Q: What is the starting design, and how does it sit?

A: The target is a bacterial xylose isomerase-like TIM barrel domain-containing protein: MGIKCDPANLHHAGWDYIEFLWRHGGRITHMHIKEHLYHAGALIAQPAAGMGSIHWGQVFCFLHEHCYQGYLVIEPHGERWTRDDLRYRGVTLSTRYIEQFLT

The binder is a nanobody, numbered sequentially: QVQLVESGGGSVQAGGSLRLSCAASGSPLFFYDFAWFRQAPGKGREGVAVIGRGKKYADAVKGRFTISQDNAKNTLYLQMNSLKPEDTAMYYCAARARIVVDGPDLESYNYKYWGQGTQVTVSS

Structure prediction before any mutation:
């Protein structure tokens, strides 16, 4: 049984996703790339990865340390970024942003 | 950037064996799926085998070819047994980042990084 890690969902639920990755990153088998943007404590957008509040550099620190070999699944979400041109642009932007950490 | 260099191609009689190697470098390889593709003259490039979280083979080579990986040497292998003239092709090593939305594992459009190829010729 694998462990799924969705940093945005963990953070939104009030969990410390960085501590989770630090302590348990070696057991993760499924990574979801979903982005949340907060302003004044409110979730105001779910844009492409890198455009929000999730610290992806810190996430990838631990994915490198644990030699994470699973898939990085891009999950478009929210009202705006799941529709029309923004869906396609969002997937492209997320892919390009995340690729910087795979070098 | 993932850099891929194939070796081990050559000529062999039908029924023989060859082992292809692919030296990979440039990026942390555990973030990537690796695959072998081949292209015969006048035909399209077709997937042969992929290694990622698991292994997958084209029907035409199942039971005869084995894909493997030596992480200590950053090297991908294709062991090719019971070779047939139909296996004659240029063989390519390819890689893709494990970033997915949708898509099949053995389709060439899913692979961003490619080696230059190594020729395998199987004579009857």
């Amino acid at each position: 049984m694998g462990i799924k890690c969705d940093p945005a969902n963990l953070h939104h639920a009030g969990w410390d996703y960085i501590e989770f990755l630090w302590r348990h990153g070696g057991r993760i088998t499924h990574m979801h790339i979903k982005e949340h943007l907060y302003h004044a404590g409110a979730l105001i957008a779910q844009p492409a990865a890198g455009m929000g509040s999730i610290h992806w550099g810190q996430v990838f620190c631990f994915l490198h340390e644990h030699c994470y070999q699973g898939y990085l699944v891009i999950e478009p979400h929210g009202e705006r970024w799941t529709r029309d041109d923004l869906r396609y642009r969002g997937v492209t932007l997320s892919t390009r942003y995340i690729e910087q950490f795979l070098t | 950037q993932v850099q891929l260099v194939e070796s081990g191609g050559g000529s062999v009689q039908a029924g023989g064996s060859l082992r292809l190697s692919c030296a990979a470098s440039g990026s942390p390889l555990f973030f990537y799926d690796f695959a072998w593709f081949r292209q015969a003259p006048g035909k399209g490039r077709e997937g042969v085998a992929v290694i990622g979280r698991g292994k997958k083979y084209a029907d035409a080579v199942k039971g005869r070819f084995t894909i493997s990986q030596d992480n200590a040497k950053n090297t991908l292998y294709l062991q090719m047994n019971s070779l047939k003239p139909e296996d004659t092709a240029m063989y390519y090593c390819a890689a893709r980042a494990r970033i997915v939305v949708d898509g099949p594992d053995l389709e060439s459009y899913n692979y961003k990084y490619w080696g230059q190829g190594t020729q395998v010729t199987v004579s009857s």

All structures and binding effects here are computed and await experimental testing. The nanobody's CDR3 pairs backbone to backbone with the target's Leu72–Ile74 strand, while Phe31 in CDR1 rests against target Phe60, Leu63, His64 and Leu102.

Q: Round one mutates the nanobody's Phe30 to Tyr, Arg53 to Val, Ile99 to Leu and Val100 to Pro. The originals touch, respectively, target Cys67 and Gln69, Tyr71, a hydrophobic patch around Ile74, and the strand. Does predicted binding rise?

A: No, it falls, with no reliable pose. Proline lacks the backbone NH used in strand pairing, making it one suspect.

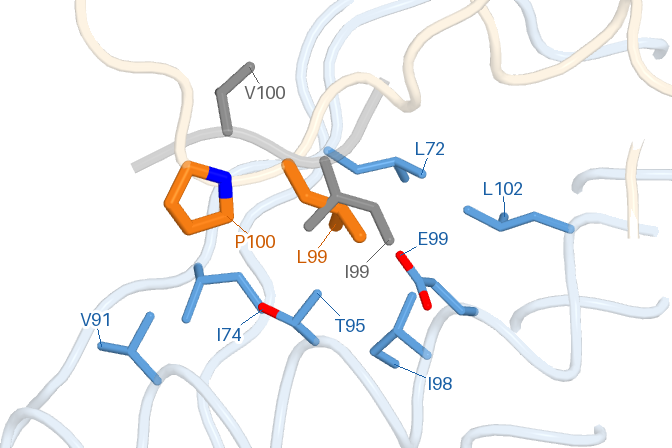
Ile99 to Leu and Val100 to Pro near target Leu72 and Ile74, with old side chains gray, new ones orange and target residues blue. Here and below, any dashes link polar atoms that lie close in one sampled model; the text goes by what most predictions agree on, which may be fewer bonds.

Q: CDR3's Asn110 has no steady contact. With Asn110 to Gly, does the modelled hold stay as good?

A: Yes, and it improves, making this the incumbent, the best so far. Gly110 makes no steady contact either, but Phe30 and Phe31 gain target Tyr68 and Val101 gains Pro76, while Asp33 loses Tyr71 and Ile99 loses Thr95. Glycine may let the loop settle differently.

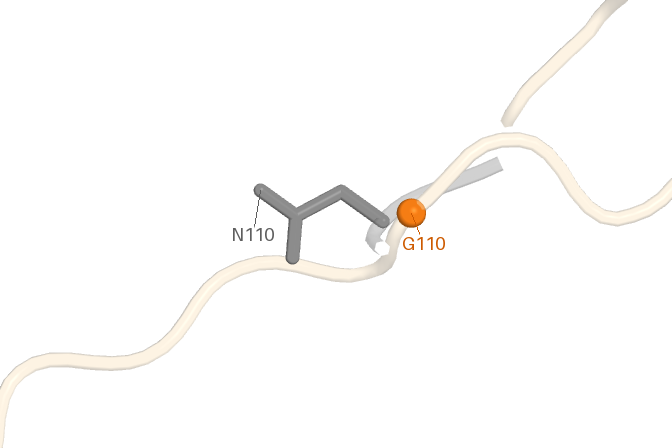
Asn110 to Gly, with no target residue nearby.

Q: Ser108 also sits clear of the target. Does Ser108 to Pro make the nanobody less sticky?

A: Yes, predicted binding weakens. Proline stays clear too, so contacts offer no explanation.

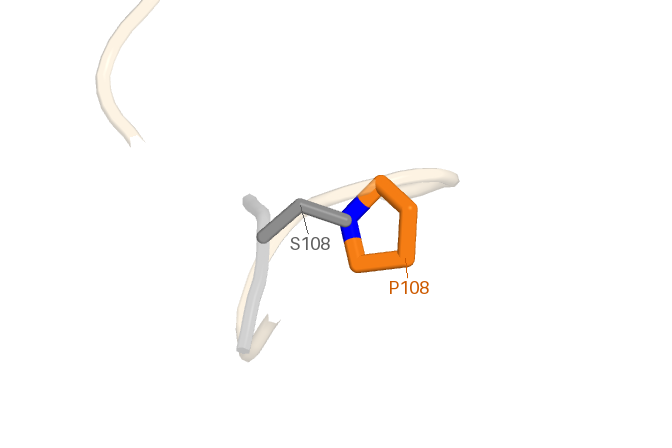
Ser108 to Pro, with no target residue nearby.

Q: CDR1's Tyr32 leans on target Leu102. Does binding rise after Tyr32 to Arg?

A: No, it is predicted to fall sharply, leaving the pose uncertain. A charge may suit that leucine poorly.

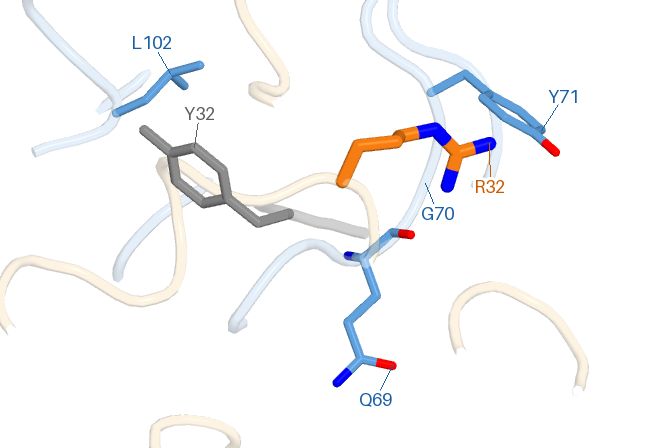
Tyr32 to Arg, overlaid on the earlier pose near target Tyr71 and Leu102.

Q: Phe30 lies against target His64, Cys67, Tyr68 and Gln69. Does Phe30 to Ala hold on as well?

A: No, far less well in the prediction, with no dependable placement. A methyl group probably cannot cover the ring's footprint.

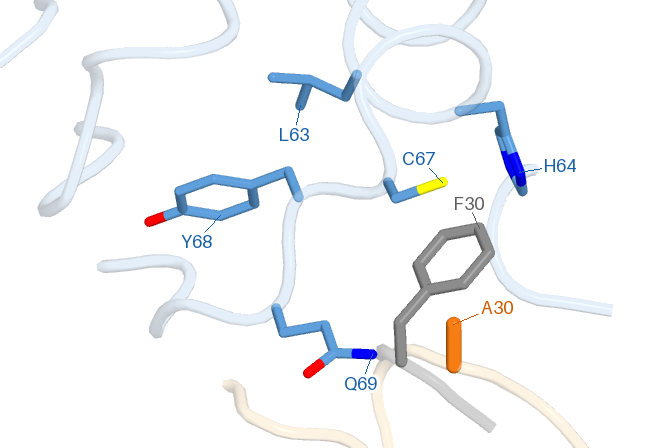
Phe30 to Ala beside target His64, Cys67 and Tyr68.

Q: Arg53 touches target Tyr71, Ile99 the hydrophobic patch and Val100 the strand, while Asp105 grazes Arg87. Do Arg53 to Val, Ile99 to Leu, Val100 to Pro and Asp105 to Pro reduce stickiness?

A: Yes, greatly, as modelled, and docking is uncertain. Disrupted strand pairing is again plausible, though not isolated.

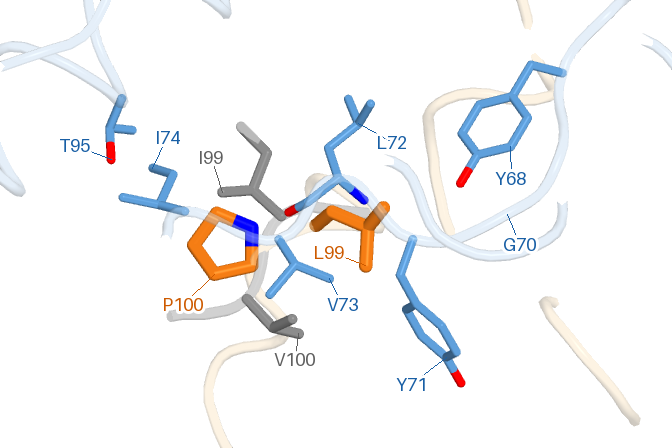
Ile99 to Leu and Val100 to Pro, overlaid on the earlier pose along target Leu72, Val73 and Ile74.

Q: Ile99 contacts target Leu72, Ile74 and Leu102, and Val100 contacts Val73. Does binding rise with Ile99 to Leu and Val100 to Leu?

A: No, the prediction drops steeply and gives no trustworthy pose. Both mutations preserve hydrophobicity, and the contacts leave this unexplained.

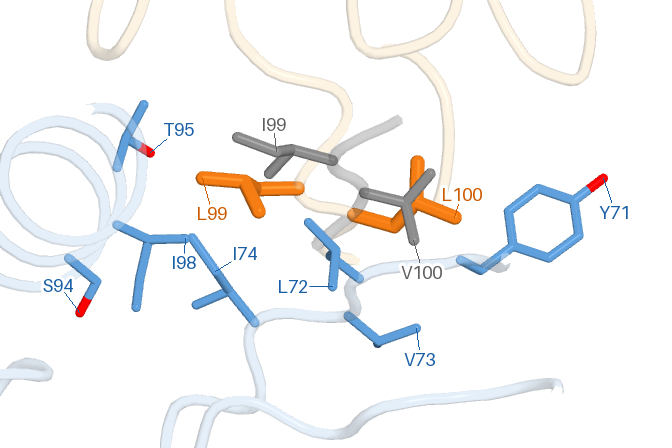
Ile99 to Leu and Val100 to Leu near target Leu72, Val73 and Ile74.

Q: Phe30 covers the target's His64 region and Arg53 meets Tyr71. Does the hold survive Phe30 to Tyr with Arg53 to Val?

A: It is predicted to weaken. Tyr30 hydrogen-bonds to target His64 but loses Tyr68, and Val53 touches Gly70 and Tyr71. Phe31 also loses target Leu63, so lost packing may outweigh the new bond.

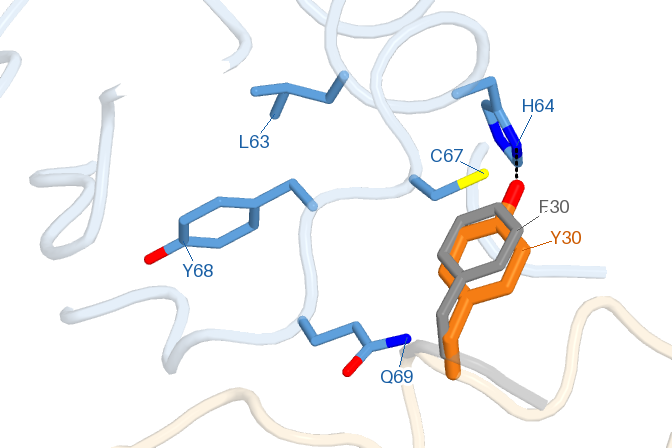
Phe30 to Tyr beside target His64, Cys67 and Gln69.

Q: From that same Phe30 site and the hydrophobic patch, do Phe30 to Tyr and Ile99 to Leu make it less sticky?

A: Yes, computed binding declines. Tyr30 bonds to target His64, and Leu99 trades Leu102 for Thr95 and Ile98. Asp102 loses its packing against target Glu75, but no clear cause emerges.

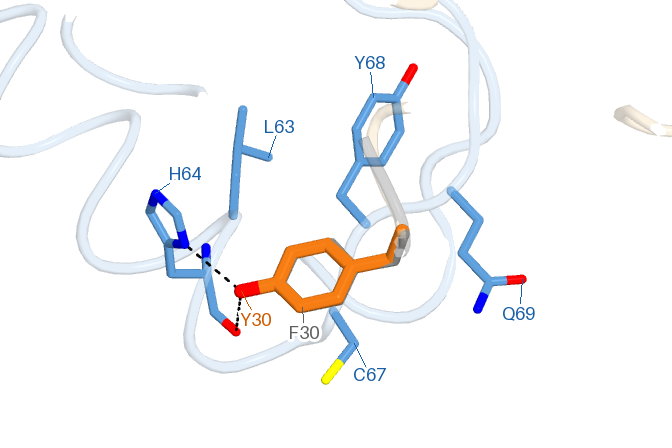
Phe30 to Tyr near target His64 and Tyr68.

Q: Ser27 touches target Thr103, Tyr32 touches Leu102, Arg98 bonds to Gln69 and Leu72, and Asp102 bonds to Ile74 near Glu75. Do Ser27 to Asp, Tyr32 to Ile, Arg98 to Pro and Asp102 to Thr raise binding?

A: No, predicted binding falls and the pose shifts. The strand bonds persist, but Asp27 and Ile32 lose contact, Pro98 loses target Gln69, and Phe30 loses most of its partners. That probably outweighs removing the charge beside Glu75.

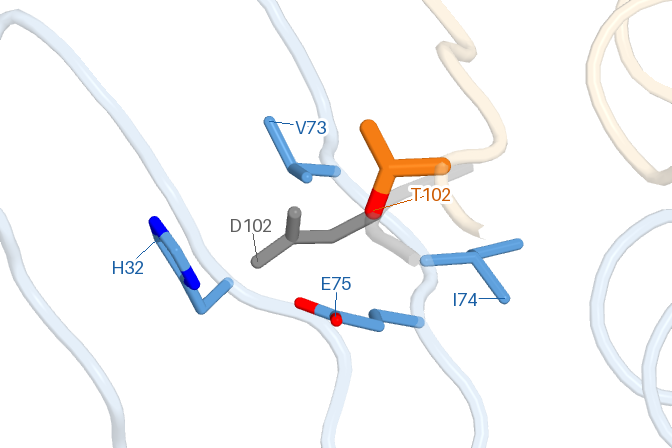
Asp102 to Thr near target Val73, Ile74 and Glu75.

Q: Val100 pairs with the strand and touches target Val73. Does Val100 to Glu hold on as well?

A: Yes, about equally in the model, so the incumbent stays. Glu100 touches target Tyr71 instead and keeps the backbone bonds, which seem to matter more here than the side chain.

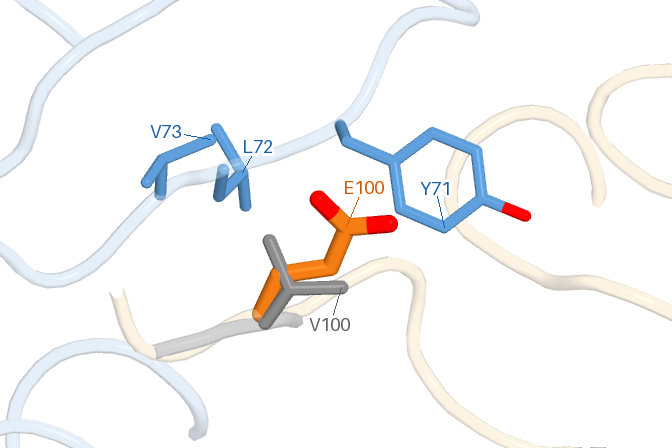
Val100 to Glu beside target Tyr71 and Val73.

Q: Ser27 and Tyr32 meet the target's C-terminal end, Gly103 brushes Arg87, and Tyr109 bonds to Thr95. Do Ser27 to Asp, Tyr32 to Ile, Gly103 to Pro and Tyr109 to Trp lessen stickiness?

A: Yes, markedly in the prediction, with no convincing pose. Losing Tyr109's hydroxyl or stiffening CDR3 could contribute.

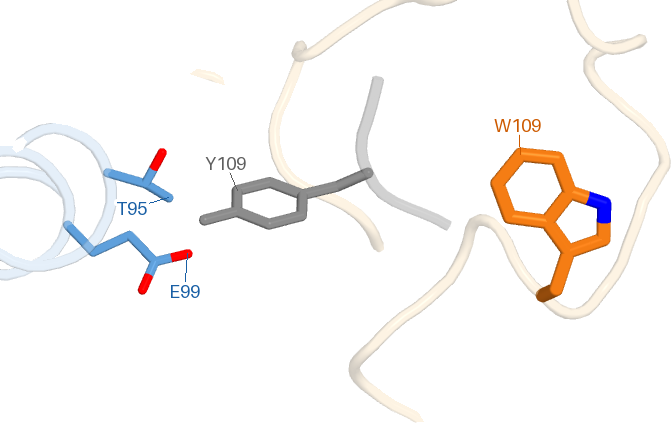
Tyr109 to Trp, overlaid on the earlier pose near target Thr95 and Glu99.

Q: Val101 rests on target Pro76 and Val91. Does binding rise with Val101 to Thr, alongside Arg53 to Val by Tyr71, Ile99 to Leu in the patch and Asp105 to Pro by Arg87?

A: No, predicted binding plunges and placement is unclear. A hydroxyl between nonpolar neighbours is one possible cost among several.

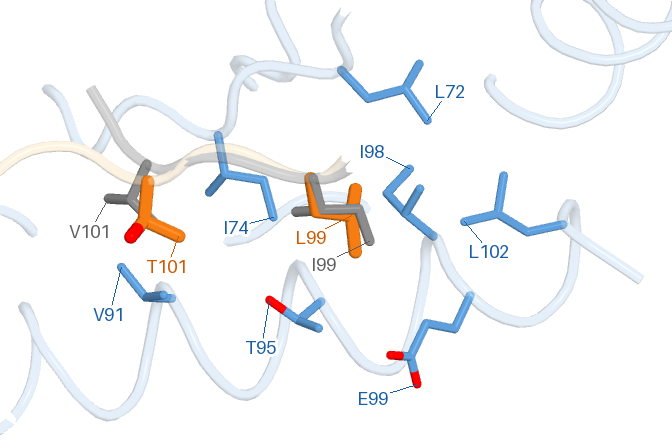
Ile99 to Leu and Val101 to Thr near target Ile74, Val91 and Thr95.

Q: Ile99 sits in the patch, while Pro104 has no steady partner. Do Ile99 to Leu and Pro104 to Asp preserve the hold?

A: Yes, the modelled hold improves, and both join Gly110 in the incumbent. Leu99 adds target Thr95 and Ile98 while keeping Leu102, and Leu106 reaches Tyr71. Asp104 makes no steady contact. Since earlier Leu99 combinations fared worse, replacing proline may help the loop accommodate it.

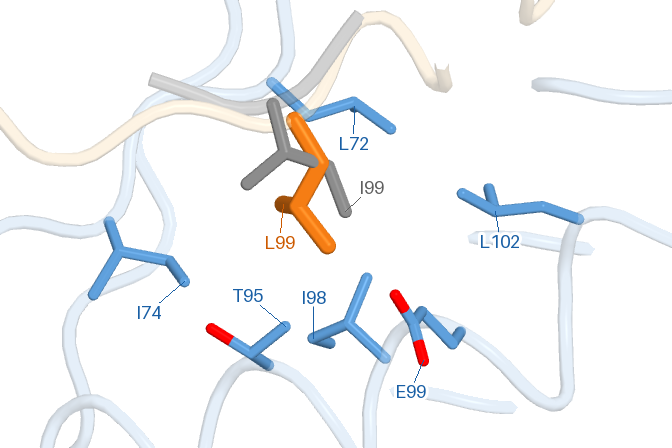
Ile99 to Leu among target Leu72, Ile74, Thr95 and Ile98.

Q: Ser27 touches target Thr103, Phe31 the Phe60 cluster and Arg98 Gln69 and Tyr71, while Tyr32 skims Leu102. Do Ser27 to Tyr, Phe31 to Thr, Tyr32 to Phe and Arg98 to Gln reduce stickiness?

A: Yes, heavily, as computed, without a settled pose. Removing Phe31's ring from hydrophobic surroundings is a likely contributor.

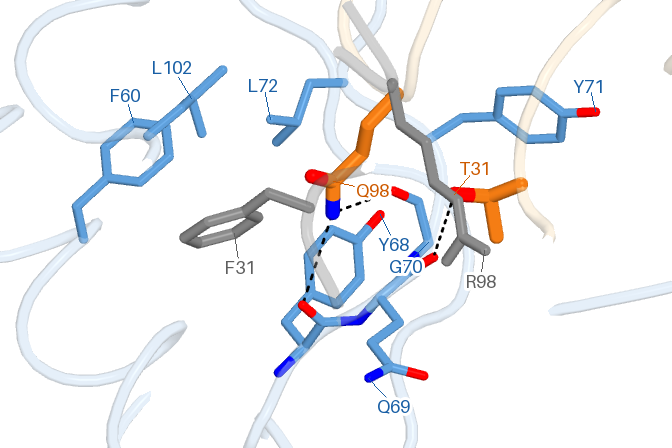
Arg98 to Gln and Phe31 to Thr near target Phe60, Gln69 and Tyr71.

Q: CDR3's Ala97 only just reaches target Leu102. Does binding rise after Ala97 to Ile?

A: No, it is expected to fall steeply, and the pose is doubtful. There may be no room for a branched side chain.

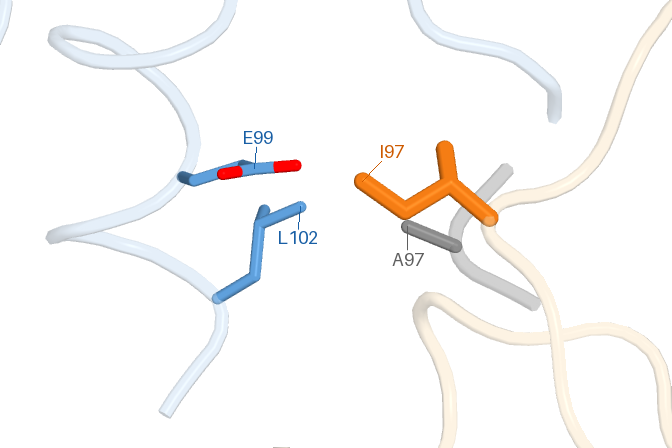
Ala97 to Ile, overlaid on the earlier pose near target Glu99 and Leu102.

Q: Tyr32 grazes target Leu102 and Leu99 fills the patch. Do Tyr32 to Trp and Leu99 to Asn keep the hold?

A: No, the predicted hold is far weaker, with no credible pose. Asparagine probably suits the greasy patch poorly, though tryptophan's bulk could also matter.

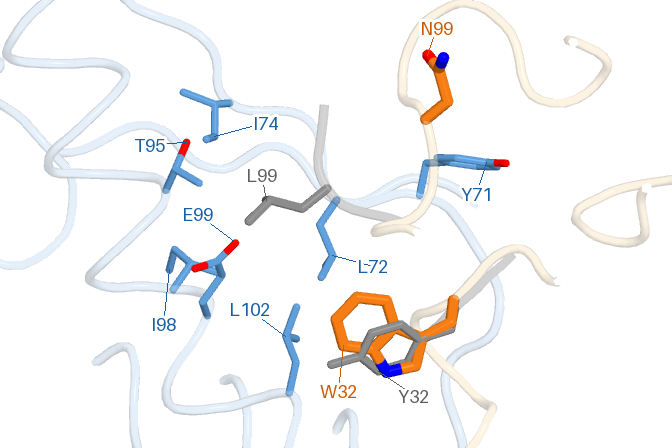
Leu99 to Asn and Tyr32 to Trp, overlaid on the earlier pose near target Leu72, Ile74 and Leu102.

Q: Phe30 lies by target His64, Arg53 by Tyr71, and Val100 and Asp102 along the strand. Do Phe30 to Tyr, Arg53 to Val, Val100 to Leu and Asp102 to Glu make it less sticky?

A: No, it is predicted to be stickier, and all four carry forward. Tyr30 bonds to target His64 while retaining Tyr68, Val53 and Leu100 keep their predecessors' contacts, and Glu102 additionally reaches His32, though it remains near the like-charged Glu75. The first three appeared in weaker combinations, so context seems decisive.

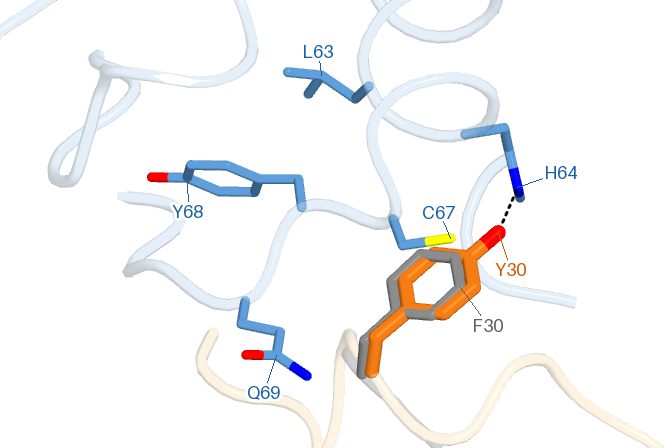
Phe30 to Tyr beside target His64, Cys67, Tyr68 and Gln69.

Q: Which design is best overall?

A: That one, with a confident modelled interface and far better predicted binding than the start: QVQLVESGGGSVQAGGSLRLSCAASGSPLYFYDFAWFRQAPGKGREGVAVIGVGKKYADAVKGRFTISQDNAKNTLYLQMNSLKPEDTAMYYCAARARLLVEGDDLESYGYKYWGQGTQVTVSS

It carries Tyr30, Val53, Leu99, Leu100, Glu102, Asp104 and Gly110.

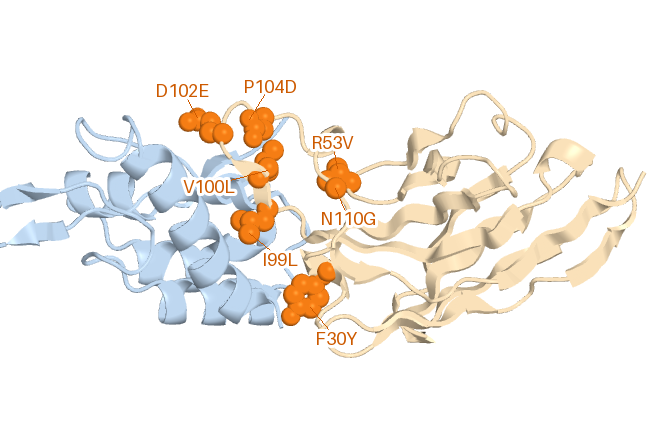
The final complex, with target pale blue, nanobody pale orange and mutated side chains as orange spheres.

Q: What does this target want from a binder?

A: The predictions favor a CDR3 whose backbone at 98, 100 and 102 pairs with target Leu72 and Ile74. They favor hydrophobic side chains at nanobody 99 and 101, facing target Ile74 and Val91, and aromatic rings at 30 and 31 around target His64 and Tyr68. The best design also keeps Tyr32 against target Leu102, Arg98 bonded to Gln69's backbone, and Lys112 salt-bridged to target Glu99.

Nanobody position 100 tolerates varied side chains, and glycine is favored at 110. The predictions disfavor alanine at 30, arginine at 32, isoleucine at 97 and proline at 108, and, less certainly, proline at 100 or polar residues at 31, 99 and 101. Even conservative mutations need judging in combination.